# Redesigning a minibinder against the antitoxin HicB

A cysteine on a beta strand marks one end of this site on the Clostridium antitoxin HicB, with hydrophobic side chains beside it and acidic ones all around. A 75-residue minibinder was modelled against this surface, presenting its second and third helices.

Target: MDTFIFPAIFEPSEDGGYCISFPDLPGCITEGDDLKSAMYMAKDALELYIYNLEDDNEKIPLPSSPESIKVSNNSFIAPIEAYMPLIRNEMANKAVKKTLTIPYWLNKIAEDNKINFSQLLQAAIKEQLKIKDYK

Starting binder: MEIIEILEKMARVLKFLLELAEKEGGFSPREEIEVALRIFTKVLRRAKDGEAGPIEIKRSYRYFRRFLRRFKKKQ

Predicted complex (target, then binder):
């Protein structure tokens, strides 16, 4: 199964960020410094957690209905999606060859400047898909 | 500092937090720390054996670092 959706509790913290937990997944816990980073970190934590369950051959819990989860006055619930094929490939440490063509003049400039095509392509893909790499 | 040394220091922090949680008797904080410790110990073992790739180490380190920050915010 390639897609999982679990409800997460977003609890505002005093520093203006969010603390995040998943009621169905004990220990799937993270935080973000603002809402945007919190959404990213929730997805990141969920994907890693599910990957580890799969890697350990453990059963993945069924997600609770969002309406069944009780939260404090300032907290809210958001559904978080995990898309597993990407993290599975990253953890398998696989490289995939891609055959590309670019204009001769551009290739020459890139080679003369010692451009790492693989690293640049990966960075461009992550940017276009809005995949951020938070610390 | 080598990545393995960093991971070992982080594992010691988790073990210390687990010991504190056990003394206070809270199941919820204890269970959450136990899961995080299990995940991190697995990555540490794989890194020591040369089986963990850089992405696995990076994502696991990010998870652990955020876990500790969030855990501290809940304290």
């Amino acid at each position: 199964m390639d897609t999982f959706i679990f409800p997460a509790i977003f609890e505002p913290s005093e520093d203006g960020g969010y603390c995040i937990s998943f009621p169905d997944l004990p220990g799937c816990i993270t935080e973000g410094d603002d809402l945007k980073s919190a959404m990213y970190m929730a997805k990141d934590a969920l994907e890693l957690y599910i990957y580890n369950l799969e890697d350990d051959n453990e059963k993945i819990p069924l997600p609770s209905s969002p309406e069944s989860i009780k939260v404090s006055n300032n907290s809210f619930i958001a559904p978080i999606e995990a898309y597993m094929p990407l993290i599975r490939n990253e953890m398998a440490n696989k490289a995939v060859k891609k055959t590309l063509t670019i204009p001769y003049w551009l290739n020459k400039i890139a080679e003369d400047n010692k451009i790492n095509f693989s690293q640049l392509l990966q960075a461009a893909i992550k940017e276009q898909l809005k995949i951020k790499d938070y610390k | 500092m080598e990545i393995i040394e960093i991971l070992e220091k982080m594992a010691r922090v988790l073990k210390f937090l687990l010991e504190l949680a056990e003394k206070e008797g809270g199941f919820s904080p204890r269970e959450e720390i136990e899961v995080a410790l299990r995940i991190f110990t697995k990555v540490l073992r794989r890194a020591k054996d040369g089986e963990a790739g850089p992405i696995e180490i990076k994502r696991s380190y990010r998870y652990f670092r955020r876990f500790l920050r969030r855990f501290k915010k809940k304290q």

All structures and effects here were computed by structure prediction, and none was measured. Swaps always refer to binder residues, and each design was built on and compared with the baseline, the best design up to that point.

## Lys42 to Asn, Arg59 to Leu, Arg69 to Phe, Arg70 to Ile

Lys42 paired with the target's Asp55 and Asp56, Arg59 with its Asp44, Glu47 and Glu90, and Arg69 with its Glu31 and Asp33, while Arg70 lay against its Cys19 and Ile29. The predicted effect was a severe impairment, with no reliable binding mode. Stripping four positive charges from an acidic interface was probably too costly.

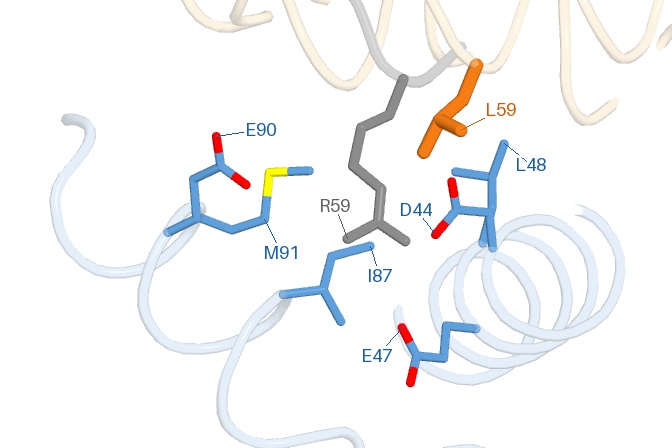
Arg59 to Leu near the target's Asp44, Glu47 and Glu90, with the old side chain gray, the new one orange and target residues blue. Each close-up shows one of several predicted models, with close polar atoms joined by dashes; some don't hold up in repeat predictions, and the text doesn't count them.

## Lys74 to Met

Lys74 formed a salt bridge with the target's Glu11. With methionine there, predicted binding was flat, and the baseline stayed. Met74 found no lasting partner, but the binder's Arg70 took over Glu11, which may have covered the loss.

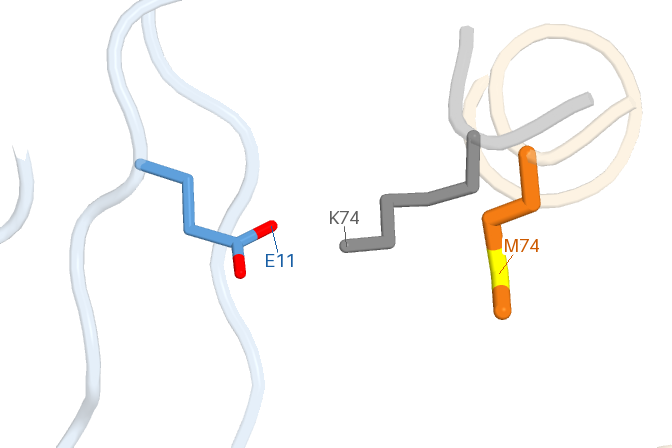
Lys74 to Met beside the target's Glu11.

## Glu32 to Tyr, Lys42 to Glu, Lys58 to Arg, Arg59 to Trp

Glu32 rested on the target's Gly27 and Ile29, Lys58 paired with its Asp133, and Lys42 and Arg59 held their acidic clusters. These swaps were strongly unfavorable for predicted binding, and the complex could not be modelled with confidence. Glu42 would face two aspartates, and tryptophan cannot replace arginine's salt bridges, so either could have contributed.

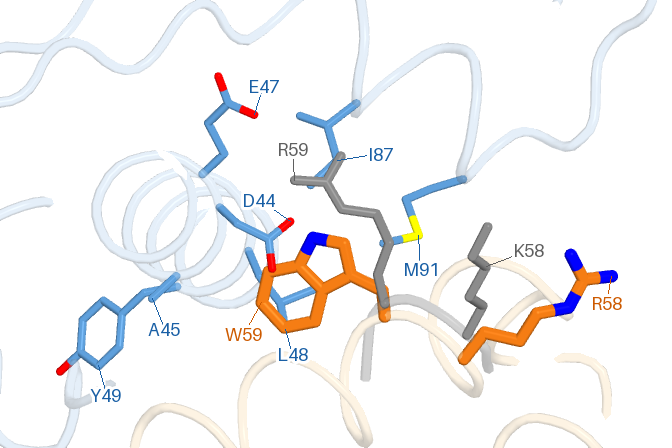
Arg59 to Trp and Lys58 to Arg, overlaid on the earlier pose, near the target's Asp44, Glu47 and Met91.

## Arg59 to Ile, Arg69 to Phe, Lys73 to Asn

All three original residues made salt bridges, those of Lys73 going to the target's Asp15 and Glu31. Predicted affinity fell sharply, leaving no credible pose. Neutralizing both the middle and the end of helix 3 probably left too little to attract the target's carboxylates.

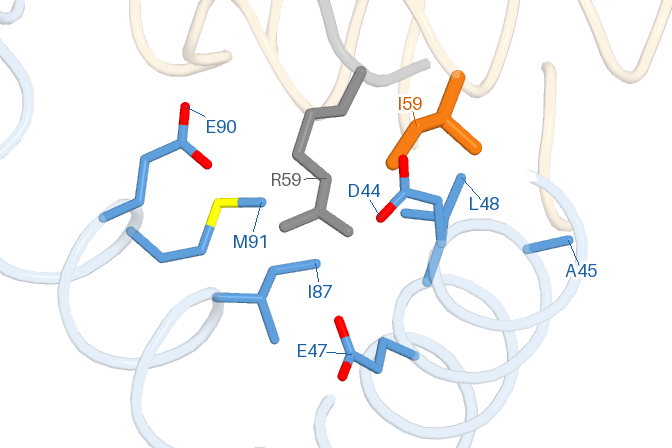
Arg59 to Ile among the target's Asp44, Glu47, Leu48 and Glu90.

## Glu31 to Ile, Arg59 to Asp, Ser60 to Phe

The binder's Glu31 sat against the target's Pro26, Arg59 bridged its three acids, and Ser60 grazed its Leu48. The model indicated a heavy impairment and settled on no dependable arrangement. An aspartate among three carboxylates is the obvious suspect, although the phenylalanine may also have crowded the interface.

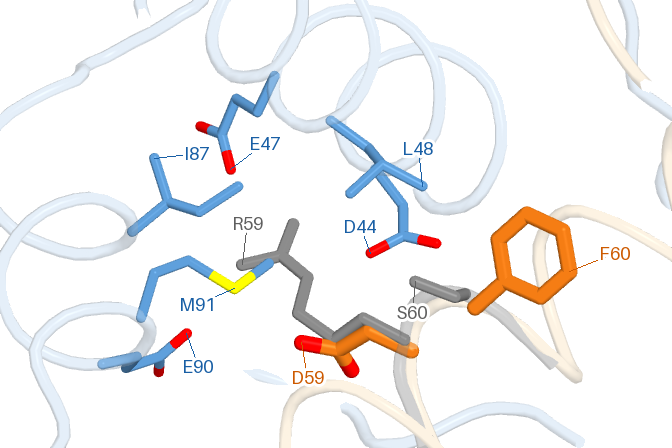
Arg59 to Asp and Ser60 to Phe, overlaid on the earlier pose, near the target's Asp44, Glu47 and Leu48.

## Arg70 to Gln

Arg70 lay across the target's Cys19 and Ile29 without a salt bridge. Computed binding came out level, so the baseline was unchanged. Glutamine kept both contacts, suggesting that packing mattered more here than charge.

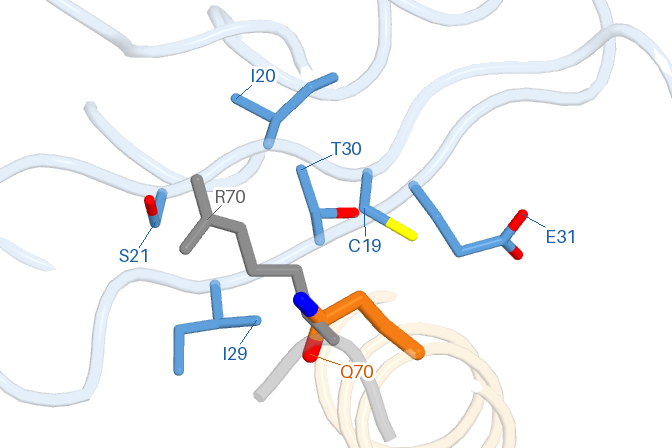
Arg70 to Gln against the target's Cys19 and Ile29.

## Val35 to Gly, Ser60 to Thr, Arg70 to Phe

Val35 contacted the target's Pro26, Gly27 and Tyr49, Ser60 skimmed its Leu48, and Arg70 covered its Cys19 and Ile29. The combination was favorable for predicted binding and became the baseline.

Phe70 spread over the target's Cys19, Ile20, Ile29 and Thr30, and the binder's Phe71 now reached Ile29 too. Gly35 and Thr60 made only glancing contacts. An aromatic ring suits this largely nonpolar patch of strand, though removing the valine may also have let the helices settle differently.

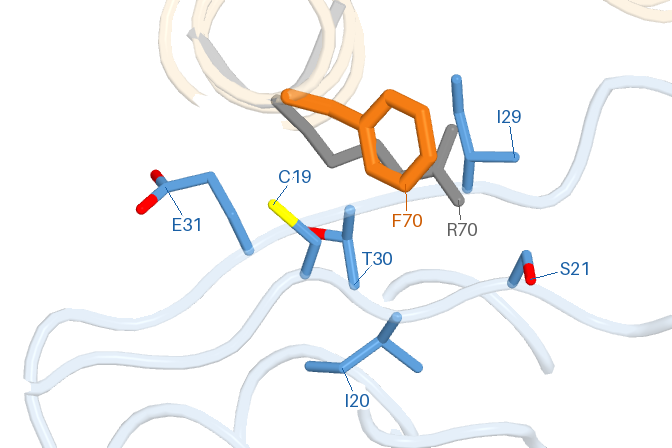
Arg70 to Phe over the target's Cys19, Ile20, Ile29 and Thr30.

## Glu31 to Lys, Lys42 to Asn

The binder's Glu31 now only brushed the target's Pro26 and Gly27, while Lys42 bonded to its Asn52, Asp55 and Asp56. Predicted affinity rose, and both swaps were carried forward.

Asn42 hydrogen-bonded to the target's Asp55, and the binder's Arg45 and Arg46 joined in, the first pairing with Asp55 and the second bonding to the target's Tyr51. The shorter side chain may have made room for them. Lys31 gained no contacts, but its charge may suit an acidic target.

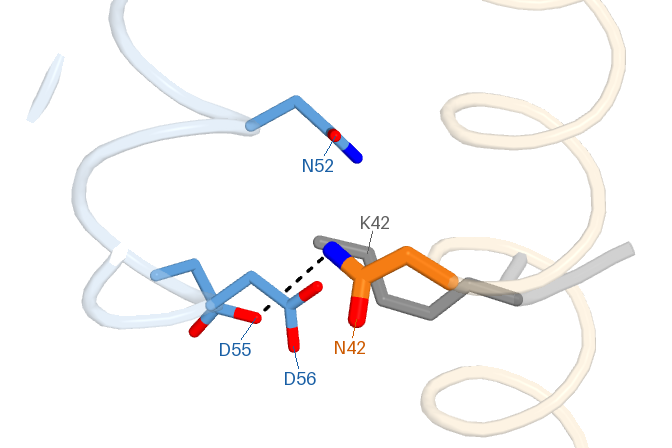
Lys42 to Asn beside the target's Asn52, Asp55 and Asp56.

## Arg46 to Asn, Thr60 to Tyr, Tyr63 to His

Arg46 engaged the target's Tyr51 and Asp55, Thr60 lightly met its Leu48, and Tyr63 lay on Leu48 while hydrogen-bonding to the backbone of its Gly27. The result was a probable impairment, and a large one.

Tyr60 gained a bond to the Leu48 backbone, but His63 did not reach Gly27. Asn46 kept only a hydrogen bond to Asp55, and the binder's Arg45 lost its salt bridge there. These losses plausibly outweighed the new contacts.

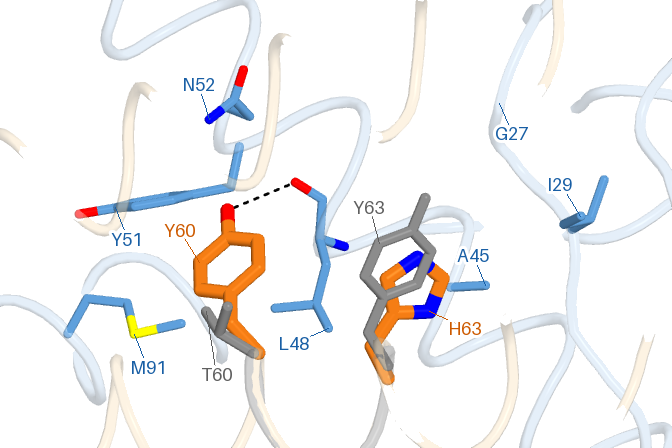
Tyr63 to His and Thr60 to Tyr near the target's Gly27, Ala45 and Leu48.

## Arg66 to Ser

Arg66 stretched over the target's Thr30, Glu31 and Met41, bonding to both the backbone and the carboxylate of Glu31. Predicted binding went down, and the swap was set aside. Serine hydrogen-bonded to Thr30 but reached neither of the others, which probably accounts for the cost in this baseline.

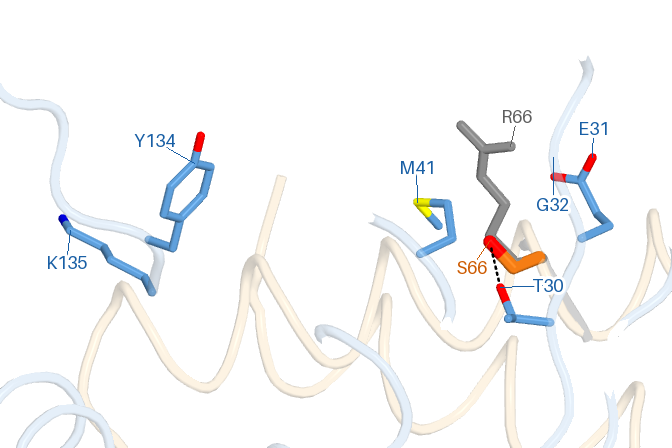
Arg66 to Ser near the target's Thr30, Glu31 and Met41.

## Val43 to Glu, Glu56 to Leu, Lys73 to Glu

Val43 hardly met the target's Asn52, Glu56 leaned on its Met91, and Lys73 paired with its Asp15, Glu31 and Asp33. The set was highly unfavorable in the prediction, which gave no trustworthy pose. Reversing a charge amid three acids is the likeliest cause, though Glu43 added a further negative charge.

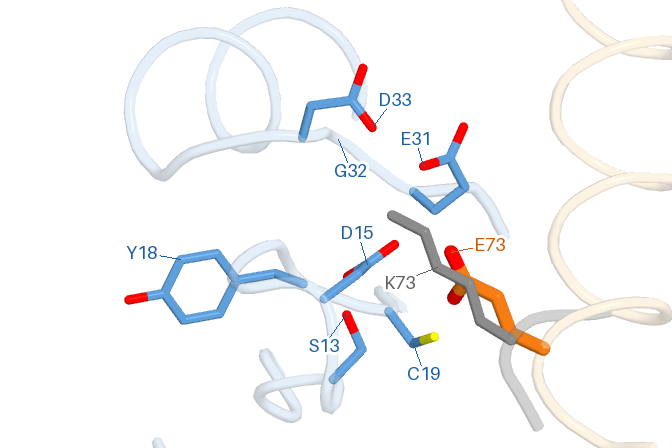
Lys73 to Glu, overlaid on the earlier pose, near the target's Asp15, Glu31 and Asp33.

## Ile4 to Gln, Arg38 to Lys, Arg66 to Gly

Ile4, in helix 1, had no regular contact with the target. Arg38 bonded to the target's Tyr49, and Arg66 spanned its Thr30, Glu31 and Met41. Predicted affinity dropped steeply.

Lys38 paired with the target's Glu58 instead, and Gly66 made only faint contacts. Glycine may also have loosened helix 3, and Gln4 may have disturbed the binder's own packing.

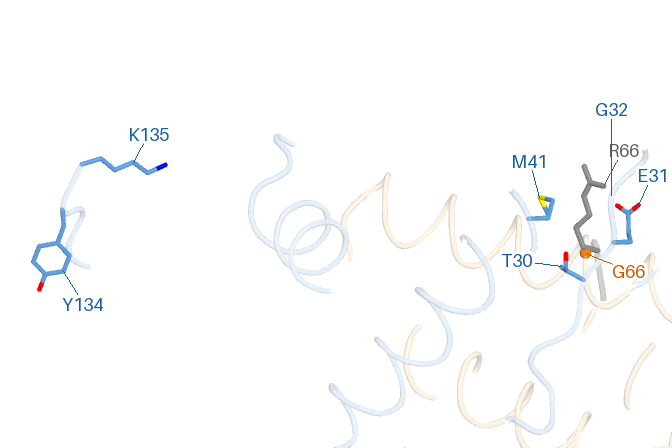
Arg66 to Gly near the target's Thr30, Glu31 and Met41.

## Lys31 to Met, Thr60 to Phe, Tyr63 to Glu, Phe70 to Arg

Lys31 and Thr60 touched the target only lightly, whereas Tyr63 held its Gly27 and Leu48, and Phe70 its Cys19, Ile20 and Ile29. The prediction was a major impairment, without a convincing complex. Two packed rings were lost at once, and Glu63 would put a charge against leucine, either of which could have contributed.

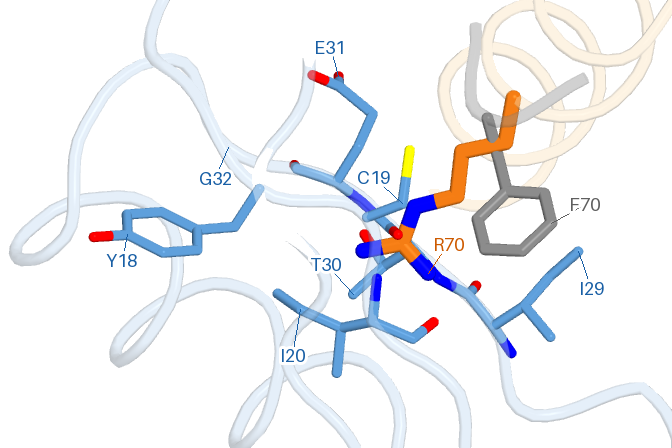
Phe70 to Arg, overlaid on the earlier pose, near the target's Cys19, Ile20 and Ile29.

## Lys31 to Ile, Arg38 to Lys, Glu56 to Leu, Arg66 to Ser

Lys31 skimmed the target's Pro26, Arg38 bonded to its Tyr49, Glu56 touched its Met91, and Arg66 held its Thr30, Glu31 and Met41. Modelled binding went up, and all four entered the baseline.

Ile31 settled on the target's Pro26 and Leu56 on its Tyr51 and Met91, while the binder's Gly53 gained a backbone hydrogen bond to Met91. Lys38 made little contact, and Ser66 again bonded to Thr30. Since serine alone had been unfavorable, the new hydrophobic packing may have more than paid for it.

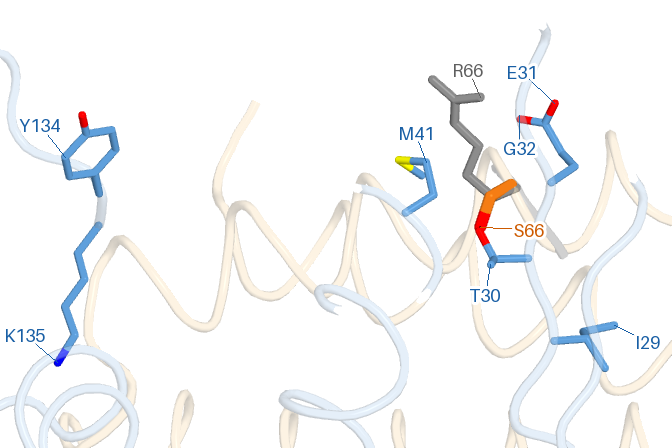
Arg66 to Ser beside the target's Ile29, Thr30 and Glu31.

## Glu32 to His

Glu32 lay against the target's Gly27 and Ile29 without hydrogen-bonding to them. Histidine was favorable for computed binding and was kept. It preserved the packing and added a hydrogen bond to the Gly27 backbone. The gain probably came from that bond, from shedding a negative charge, or from both.

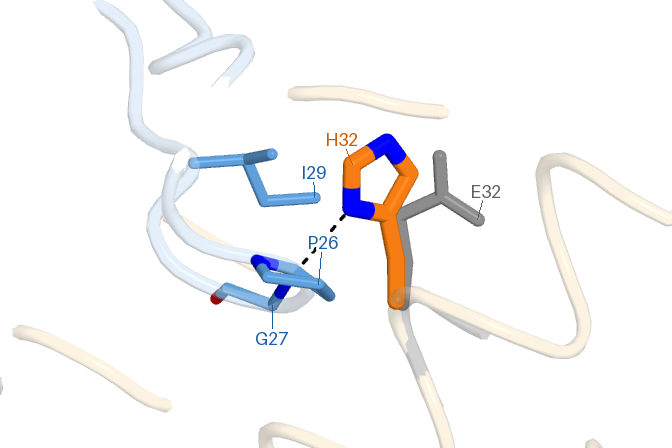
Glu32 to His beside the target's Pro26, Gly27 and Ile29.

## Thr60 to Val, Tyr63 to Lys, Arg69 to Lys

Thr60 grazed the target's Leu48, Tyr63 linked its Leu48 and Gly27, and Arg69 paired with its Glu31 and Asp33. Predicted affinity fell a long way, and the baseline stood.

Val60 packed on Leu48, Lys69 kept both salt bridges, and Lys63 bonded to the backbone of the target's Ile29 rather than Gly27. The Gly53 bond to Met91 disappeared. Losing the tyrosine ring may have mattered, but the contacts do not fully explain so large a drop.

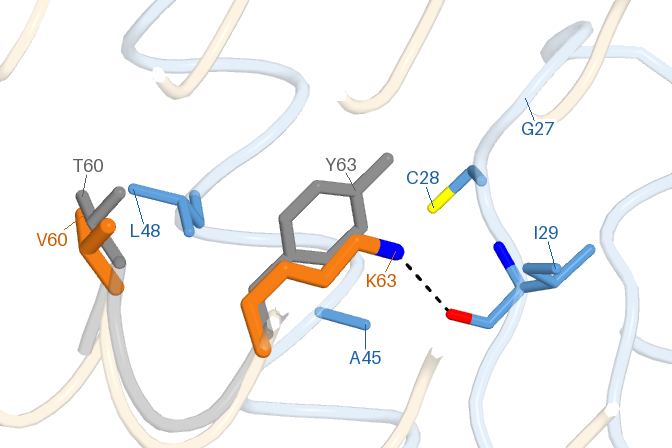
Tyr63 to Lys and Thr60 to Val near the target's Gly27, Ile29 and Leu48.

## What HicB wants from a binder

The best design was the one completed by Glu32 to His. It also carried Ile31, Gly35, Lys38, Asn42, Leu56, Thr60, Ser66 and Phe70, and its predicted binding was far better than that of the start, with a confidently modelled interface.

Final binder: MEIIEILEKMARVLKFLLELAEKEGGFSPRIHIEGALKIFTNVLRRAKDGEAGPILIKRTYRYFRSFLRFFKKKQ

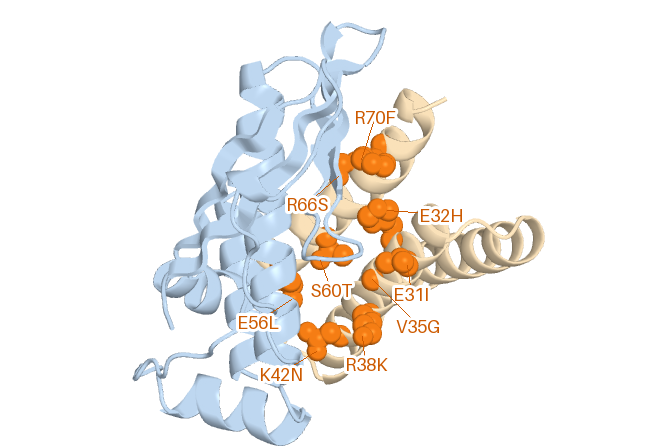
The final complex, with the target pale blue, the binder pale orange and the changed side chains as orange spheres.

The predictions favored positive charges facing the target's acids: binder Arg59 at Asp44 and Glu47, Arg62 at Asp44, Arg69 and Lys73 around Glu31 and Asp33, and Arg45 and Arg46 at Asp55, alongside a short, polar Asn42. Between these clusters they favored nonpolar packing, with binder Phe70 on the target's Cys19 and Ile29, Leu56 on its Tyr51 and Met91, and Ile31 on its Pro26. Binder His32 and Tyr63 each supplied a ring able to hydrogen-bond to the target's Gly27 backbone.

The predictions argued against acids at binder positions 42, 59 and 73, large aromatics at 60, glycine at 66, and any of the tested replacements for Arg59 or Tyr63, although all these came with other swaps and cannot be blamed individually. Serine at 66 was costly alone but tolerated in combination, and the charges at 70 and 74 each appeared dispensable.